# Tuning a minibinder against a PIN family toxin

The binder covered a mostly helical surface of its target, a putative PIN family toxin component of a toxin-antitoxin system. Leucine, alanine and aromatic side chains made much of this patch nonpolar, with several charged groups among them.

Target sequence: MEIVIDTNVLVAGLLSPFGACGKIVRMVSAGDLTLSFDARILSEYKEVLRRPRFGFEEEKVAAFLDYIVYRGRAVASSPLSHSLPDPDDEPFLEVTLASQSVCLVTGNQKHFPAERCQGAKVASPNEFLIFFKNQQAEKKRRTKGSTRTRKKPHAG

Starting minibinder, 67 residues: EDYLRRIKEAKSAKEVKEIFEEAFRAGMGGNLEFLEEVFRYVRENYDSEHLYFFLFVYFNFWGPNRQ

Folding the sequences together gives this model.
Amino acid sequence: MEIVIDTNVLVAGLLSPFGACGKIVRMVSAGDLTLSFDARILSEYKEVLRRPRFGFEEEKVAAFLDYIVYRGRAVASSPLSHSLPDPDDEPFLEVTLASQSVCLVTGNQKHFPAERCQGAKVASPNEFLIFFKNQQAEKKRRTKGSTRTRKKPHAG
Amino acid sequence: EDYLRRIKEAKSAKEVKEIFEEAFRAGMGGNLEFLEEVFRYVRENYDSEHLYFFLFVYFNFWGPNRQ
């Protein structure tokens, strides 16, 4: 499942693993979610995650973001037809519209007035988790088996 | 340690992630030795970048030696 997340979701998740944002970051790290982004979004992630008040070590932030780039989807997008209240939010919506993302996940939904979103789904972290749970329940009704990840053969 | 044994008996990366999250919620996230043992075991026994990165995030951002 492909999504776009705003920077505050990422920060909150890395600070606290068991809240809604933390669960989303855990799902990304596990490969259950794929992040879509562009260079502007990555630049904001890099800048915000390095702020001293969060206490993240720079090398660990760089390694985390390298993984996101490696496993995520870089997306080219077009400018919005109508500006958002904060121009710095526009890249997140633009990438959401141009990608296969099911939604933009943000803790600040009021920054994304519904009339400005051009039909994109914008969800809070909690709303997204409810949506994801419902999708997993429907998938279980249609499929009985699960695909296993192959365990590495024993070398010894 | 029951959690480490269960991880070693797991038959998939998905089971390892589920057992590890259970252990972490139960307070094993403050146990550096447990975290290192899990990380070493997964590195030696699984060919899954997602599992390795999953543990990387726990160790580096949510573990006892968060820097």
């Amino acid at each position: 499942m492909e999504i776009v997340i705003d920077t505050n979701v990422l920060v909150a998740g890395l600070l606290s693993p068991f809240g809604a944002c933390g669960k989303i970051v855990r799902m990304v790290s596990a490969g259950d979610l794929t992040l879509s982004f562009d260079a502007r979004i990555l630049s904001e992630y890099k800048e915000v995650l390095r702020r001293p008040r969060f206490g993240f070590e720079e090398e660990k932030v760089a390694a985390f973001l390298d993984y996101i780039v490696y496993r995520g989807r870089a997306v080219a997008s077009s400018p919005l037809s109508h500006s958002l209240p904060d121009p710095d939010d526009e890249p997140f919506l633009e990438v959401t519209l141009a990608s296969q993302s099911v939604c933009l996940v943000t803790g600040n939904q009021k920054h994304f007035p519904a009339e400005r979103c051009q039909g994109a789904k914008v969800a809070s972290p909690n709303e997204f988790l409810i949506f994801f749970k419902n999708q997993q329940a429907e998938k279980k009704r249609r499929t009985k088996g699960s695909t296993r990840t192959r365990k590495k053969p024993h070398a010894g | 340690e029951d959690y480490l044994r269960r991880i070693k008996e797991a038959k998939s990366a998905k089971e390892v992630k589920e057992i590890f999250e259970e252990a972490f919620r139960a307070g094993m996230g403050g146990n550096l030795e447990f975290l290192e043992e899990v990380f070493r075991y997964v590195r030696e026994n699984y060919d899954s970048e997602h599992l390795y990165f999953f543990l990387f995030v726990y160790f580096n951002f949510w573990g006892p030696n968060r820097q």

All structures and outcomes here came from computational prediction, not from laboratory measurement. Each design was made from the best design so far and compared with it.

## 1. Phe56→Trp

Phe56, in the binder's fourth helix, rested against target Ala63 and Phe64. With tryptophan there, predicted affinity was about the same, and the mutation was not kept. The larger ring also reached target Lys60, and binder Glu49 and His50 picked up contacts, but these brought no clear advantage.

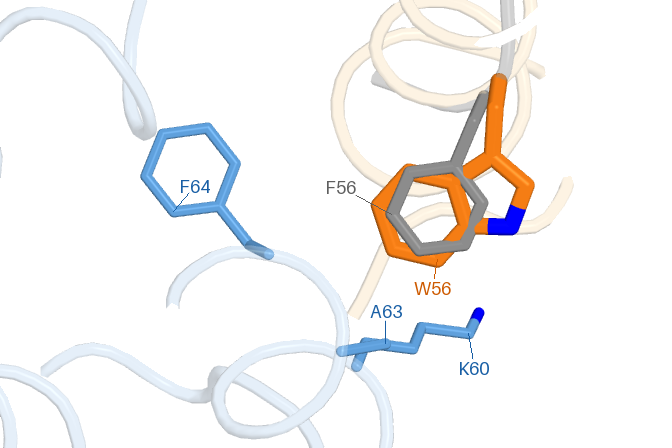
Binder Phe56→Trp beside target Lys60, Ala63 and Phe64, with the old side chain gray, the new one orange and target residues blue. The close-ups each come from a single predicted structure, whose polar contacts are dashed; the discussion ignores those that don't recur across predictions.

## 2. Glu21→Lys

Glu21, in the binder's second helix, formed a salt bridge with target Arg26. Reversing its charge caused a large predicted loss, so glutamate stayed. The binder could no longer be placed reliably on the target, probably because an attraction had become a repulsion.

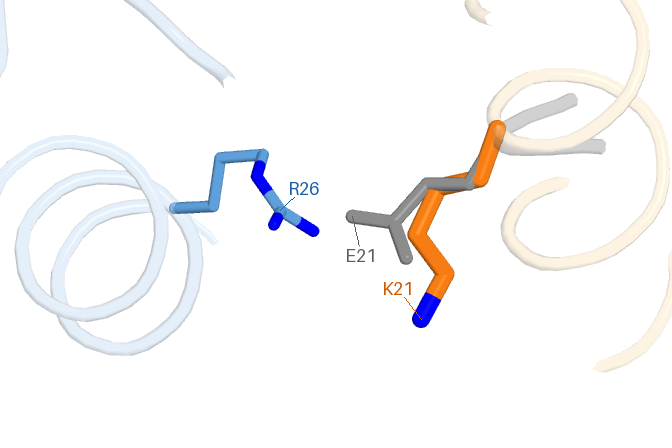
Binder Glu21→Lys beside target Arg26.

## 3. Phe24→Tyr/Arg66→Ala

Binder Phe24, in the second helix, touched target Phe18, while binder Arg66, in a loop, lay against target Phe56. The paired mutations were computed to be unfavorable and were dropped. No dependable model of the complex emerged. The added hydroxyl, the shortened loop side chain or both could have been responsible.

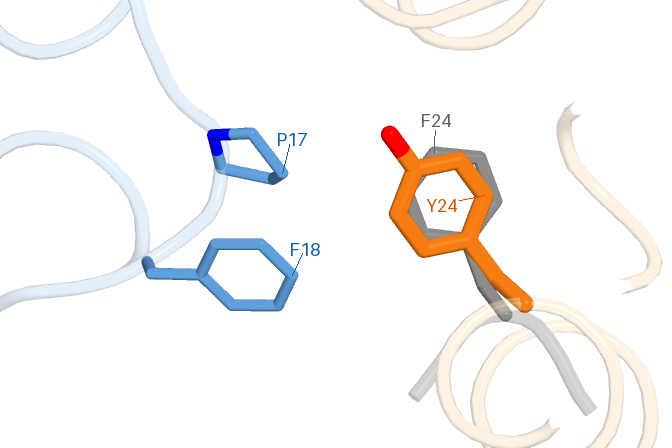
Binder Phe24→Tyr near target Pro17 and Phe18.

## 4. Ala10→Ile

Ala10, in a binder loop, made a backbone hydrogen bond to Lys151 in the target's tail. Isoleucine left predicted affinity essentially unchanged and was not adopted. It had no lasting contact with the target, and binder Tyr41 and Tyr46 also let go of Lys151, suggesting that these tail contacts mattered little.

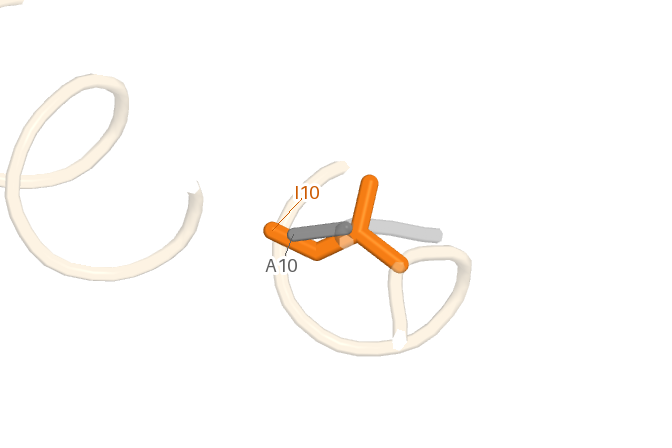
Binder Ala10→Ile, with no target residue near enough to show.

## 5. Tyr58→Phe

Tyr58, in the binder's fourth helix, lay against target Arg26. Removing its hydroxyl gave a predicted gain, making this the best design so far. The ring still met Arg26, while contacts with target Lys151 and Ser29 disappeared elsewhere. The contacts did not explain the gain, though the hydroxyl may have been costly to shield from water.

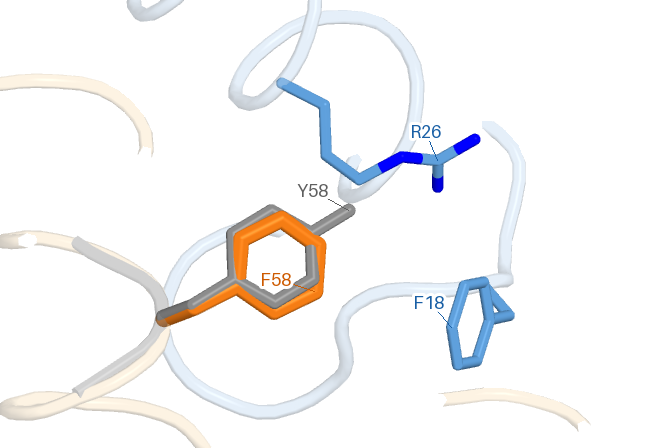
Binder Tyr58→Phe beside target Phe18 and Arg26.

## 6. Arg25→Lys

Arg25, in the binder's second helix, touched target Phe18 and sat near the like charge of target Arg26. Lysine was computed to be neutral in effect, so arginine remained. The new side chain kept the Phe18 contact without crowding Arg26, and contacts with target Lys151 returned. The original repulsion was apparently a minor burden.

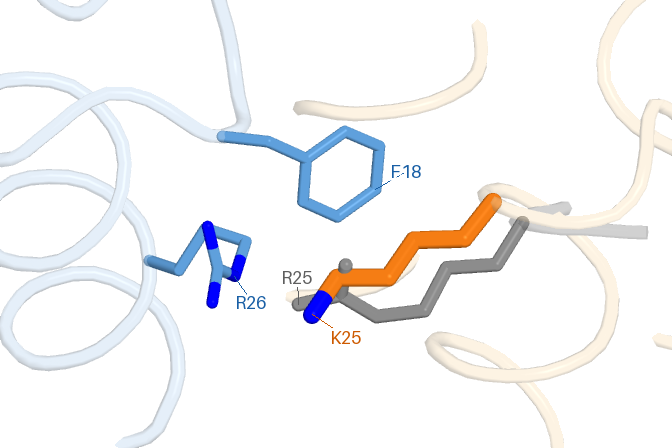
Binder Arg25→Lys near target Phe18 and Arg26.

## 7. Asn60→Asp

Asn60, in the binder's fourth helix, leaned on target Lys60. Predicted affinity decreased with aspartate, which was discarded. It still touched Lys60 but formed no salt bridge, and renewed contacts with target Lys151 did not compensate. A carboxylate that sheds water without pairing its charge can be costly, which may explain the result.

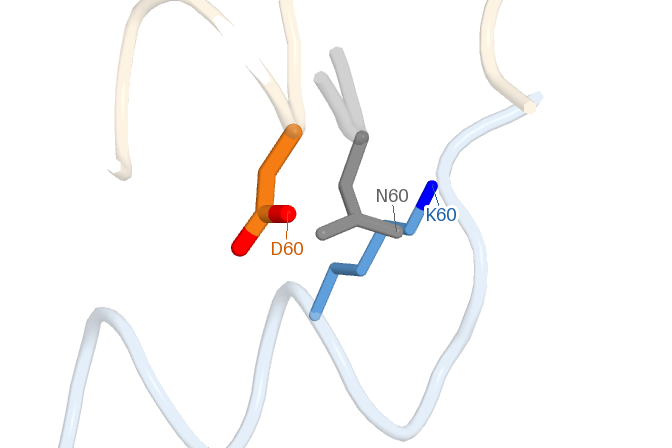
Binder Asn60→Asp beside target Lys60.

## 8. Phe61→Val

Phe61, in the binder's fourth helix, nestled among target Leu14, Phe56, Lys60 and Phe64. With valine, predicted affinity was far lower, and the design was set aside. Its position on the target became uncertain. A short, branched side chain probably could not fill the space the ring had occupied.

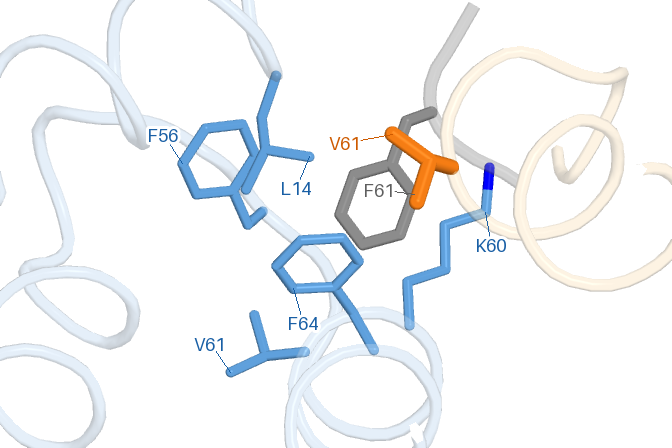
Binder Phe61→Val among target Leu14, Phe56, Lys60, Val61 and Phe64.

## 9. Phe53→Met

Phe53, also in the binder's fourth helix, contacted target Ser29, Phe64 and Tyr67. Methionine brought a predicted loss and was not retained. It reached Ser29 and Tyr67 but missed Phe64, although binder Phe58 now touched target Phe18. A flexible chain likely matched this aromatic surface less well than a flat ring.

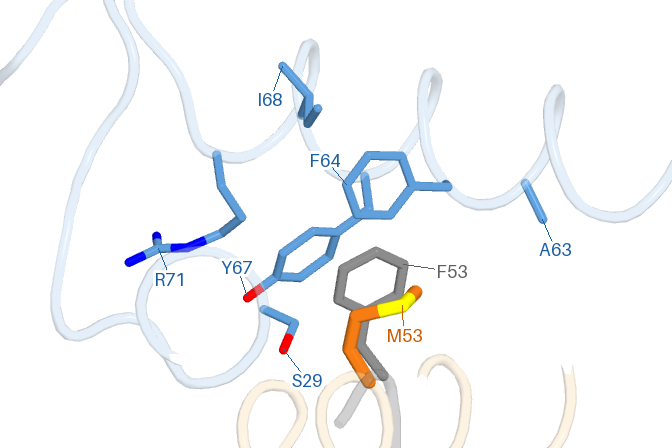
Binder Phe53→Met with target Ser29, Ala63, Phe64, Tyr67, Ile68 and Arg71.

## 10. Glu21→Asp

This mutation shortened binder Glu21, the salt-bridge partner of target Arg26, while preserving its charge. It was computed to be unfavorable, so glutamate stayed. The bridge survived, and contacts with target Pro17 and Ser29 appeared elsewhere, leaving the loss unexplained by contacts alone. Perhaps the shorter side chain paired with poorer geometry.

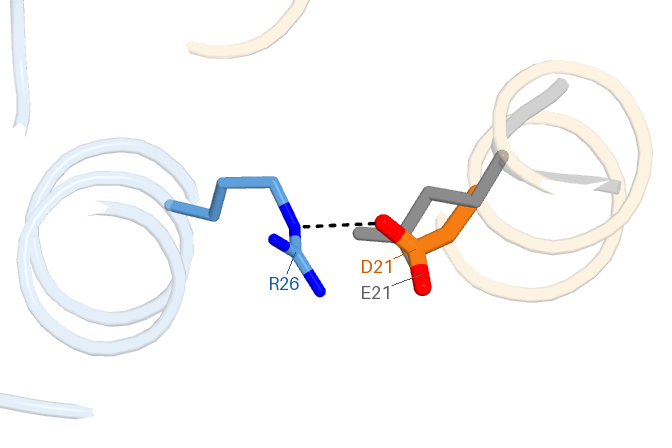
Binder Glu21→Asp beside target Arg26.

## 11. Phe61→Gln

Glutamine replaced binder Phe61 in its cluster of target Leu14, Phe56, Lys60 and Phe64. Predicted affinity decreased sharply, and the mutation was dropped. As with valine, the complex could not be modelled with confidence. That both a small nonpolar residue and a longer polar one fared badly suggested a need for hydrophobic bulk.

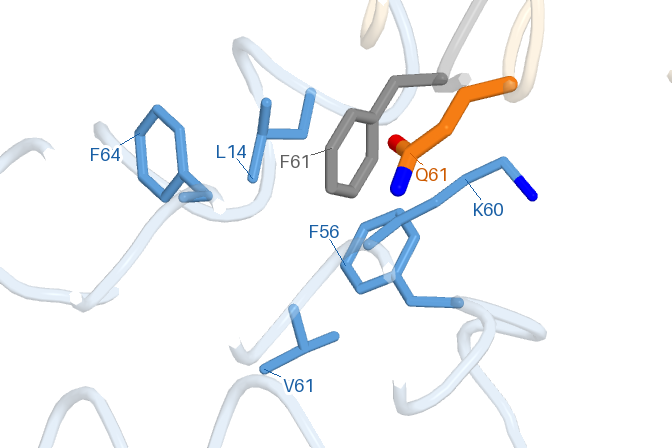
Binder Phe61→Gln among target Leu14, Phe56, Lys60, Val61 and Phe64.

## 12. Phe56→Trp

Binder Phe56, still against target Ala63 and Phe64, was again changed to tryptophan, now with binder Phe58 present. Predicted affinity increased, and this became the best design so far. The indole kept both contacts and added target Lys60. Elsewhere, binder Lys17 left target Ala30, and binder His50 lost its hydrogen bond to target Arg71.

Broader nonpolar coverage may have helped, but tryptophan had touched the same residues in design 1 without benefit. The two sequences differed only at binder position 58, so the mutation's value seemed to depend on that nearby residue.

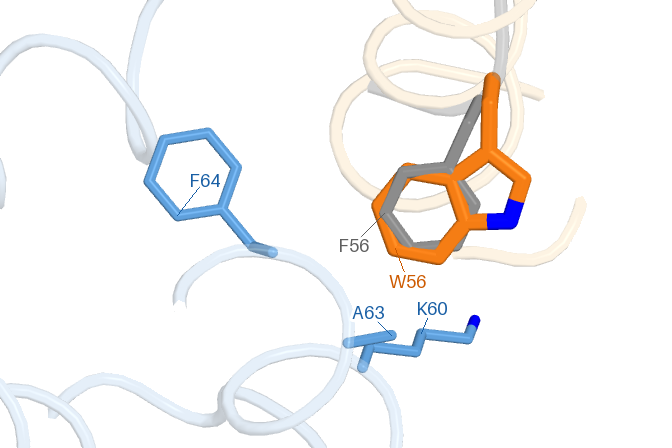
Binder Phe56→Trp beside target Lys60, Ala63 and Phe64.

## 13. Glu21→Met

Binder Glu21, paired with target Arg26, was exchanged for an uncharged side chain of similar length. A large predicted loss followed, and methionine was rejected. It touched target Phe18 and Arg26 but could not form the salt bridge, and another bridge, from binder Lys17 to target Asp32, also vanished. Nonpolar contact apparently could not replace charge pairing here.

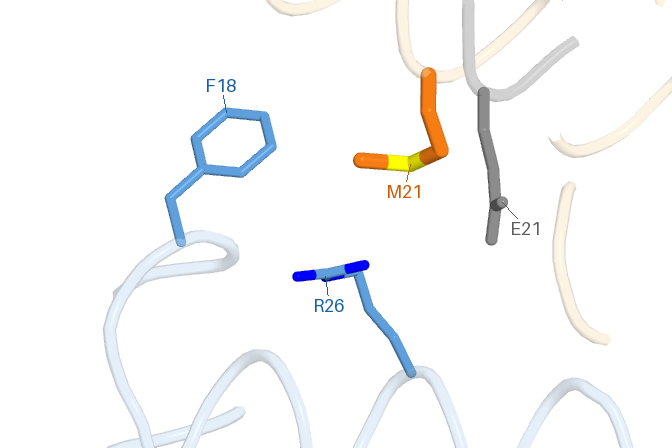
Binder Glu21→Met near target Phe18 and Arg26.

## 14. Lys14→Arg/Lys17→Met

In the binder's second helix, Lys14 had no consistent partner, while Lys17 formed a salt bridge with target Asp32. Predicted affinity was higher with the two mutations, and both were carried forward. Arg14 took over the bridge to Asp32, Met17 settled against target Ala30, and binder Glu21 added close packing to its bridge with target Arg26. The pair plausibly gained nonpolar contact while preserving the charge pairing, but neither mutation was tested alone.

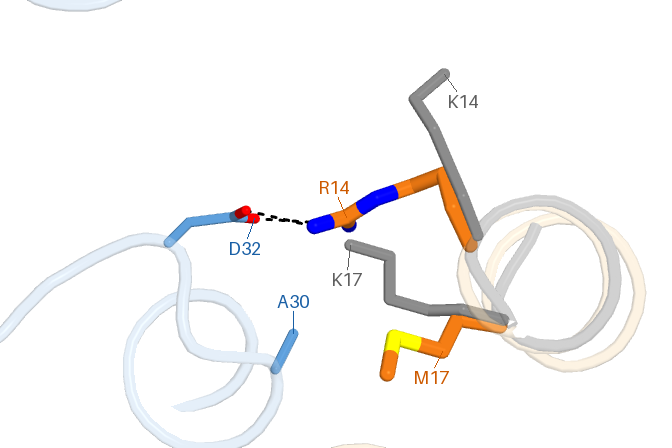
Binder Lys14→Arg/Lys17→Met beside target Ala30 and Asp32.

## 15. Asp47→Asn

Asp47, in the loop before the binder's fourth helix, had no persistent target contact at this stage. Neutralizing it made no appreciable difference to predicted affinity, so aspartate remained. Asparagine found no partner either, consistent with a position that contributed little to the interface.

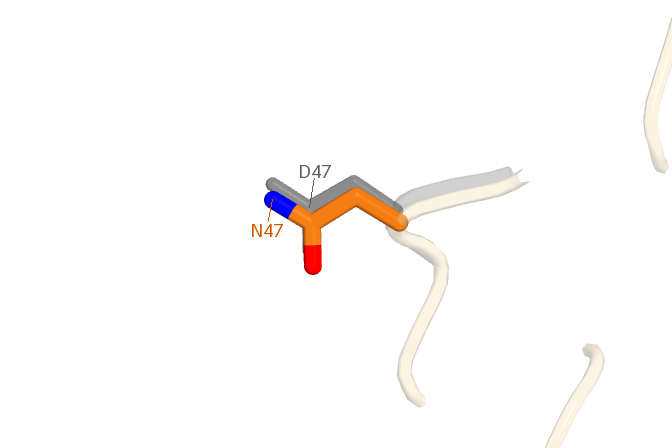
Binder Asp47→Asn, with no target residue near enough to show.

## 16. Phe53→Met/Asn60→Arg

Binder Phe53 sat against target Ser29, Phe64 and Tyr67, and binder Asn60 against target Lys60. Changing both was computed to be strongly unfavorable, and neither mutation was kept. Met53 again missed Phe64, Arg60 stayed against Lys60, and binder Glu49 lost a backbone hydrogen bond with target Tyr67. Repulsion between Arg60 and Lys60 may have compounded the loss seen with methionine in design 9, although arginine was never tried alone.

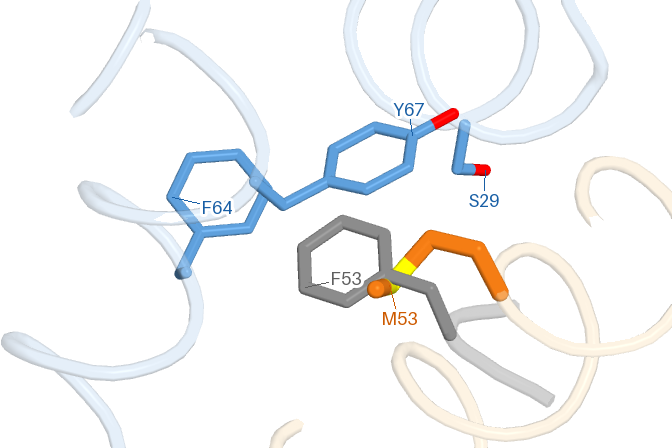
Binder Phe53→Met beside target Ser29, Phe64 and Tyr67.

## The overall best design

Design 14 was the overall best, carrying Lys14→Arg/Lys17→Met/Phe56→Trp/Tyr58→Phe. Its predicted affinity was far higher than that of the starting binder, and its interface was modelled with confidence.

Final sequence: EDYLRRIKEAKSAREVMEIFEEAFRAGMGGNLEFLEEVFRYVRENYDSEHLYFFLWVFFNFWGPNRQ

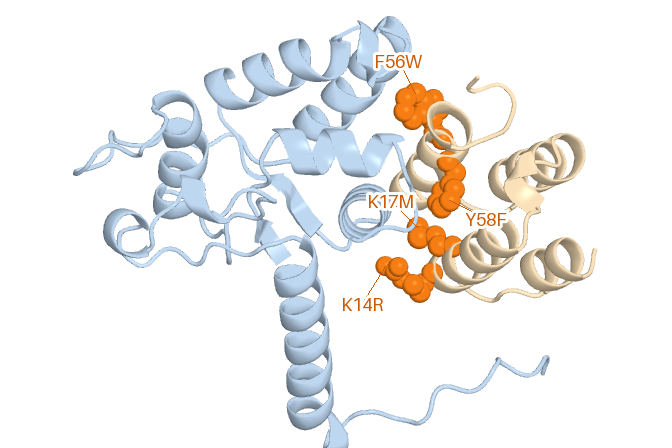
The whole final complex, with the target pale blue, the binder pale orange and side chains that differ from the start as orange spheres.

## What this target wants from a binder

The predictions favored an aromatic face on the binder's fourth helix: Phe61 among target Leu14, Phe56 and Phe64, and Phe53 across target Phe64 and Tyr67. They preferred phenylalanine to tyrosine at binder position 58 and, with that in place, tryptophan at 56. Binder Trp62 hydrogen-bonded to the backbone of target Gly13 and Leu14 and packed broadly, though it was never varied.

On the second helix, they favored Glu21 opposite target Arg26, where both charge and length seemed to matter, and the combination of Arg14 and Met17 facing target Asp32 and Ala30.

They argued against giving up the rings at binder positions 53 and 61, against shortening, neutralizing or reversing the charge of binder Glu21, and against aspartate at binder position 60. Binder Tyr24, Ala66 and Arg60 remained suspect, having appeared only in pairs computed to be unfavorable.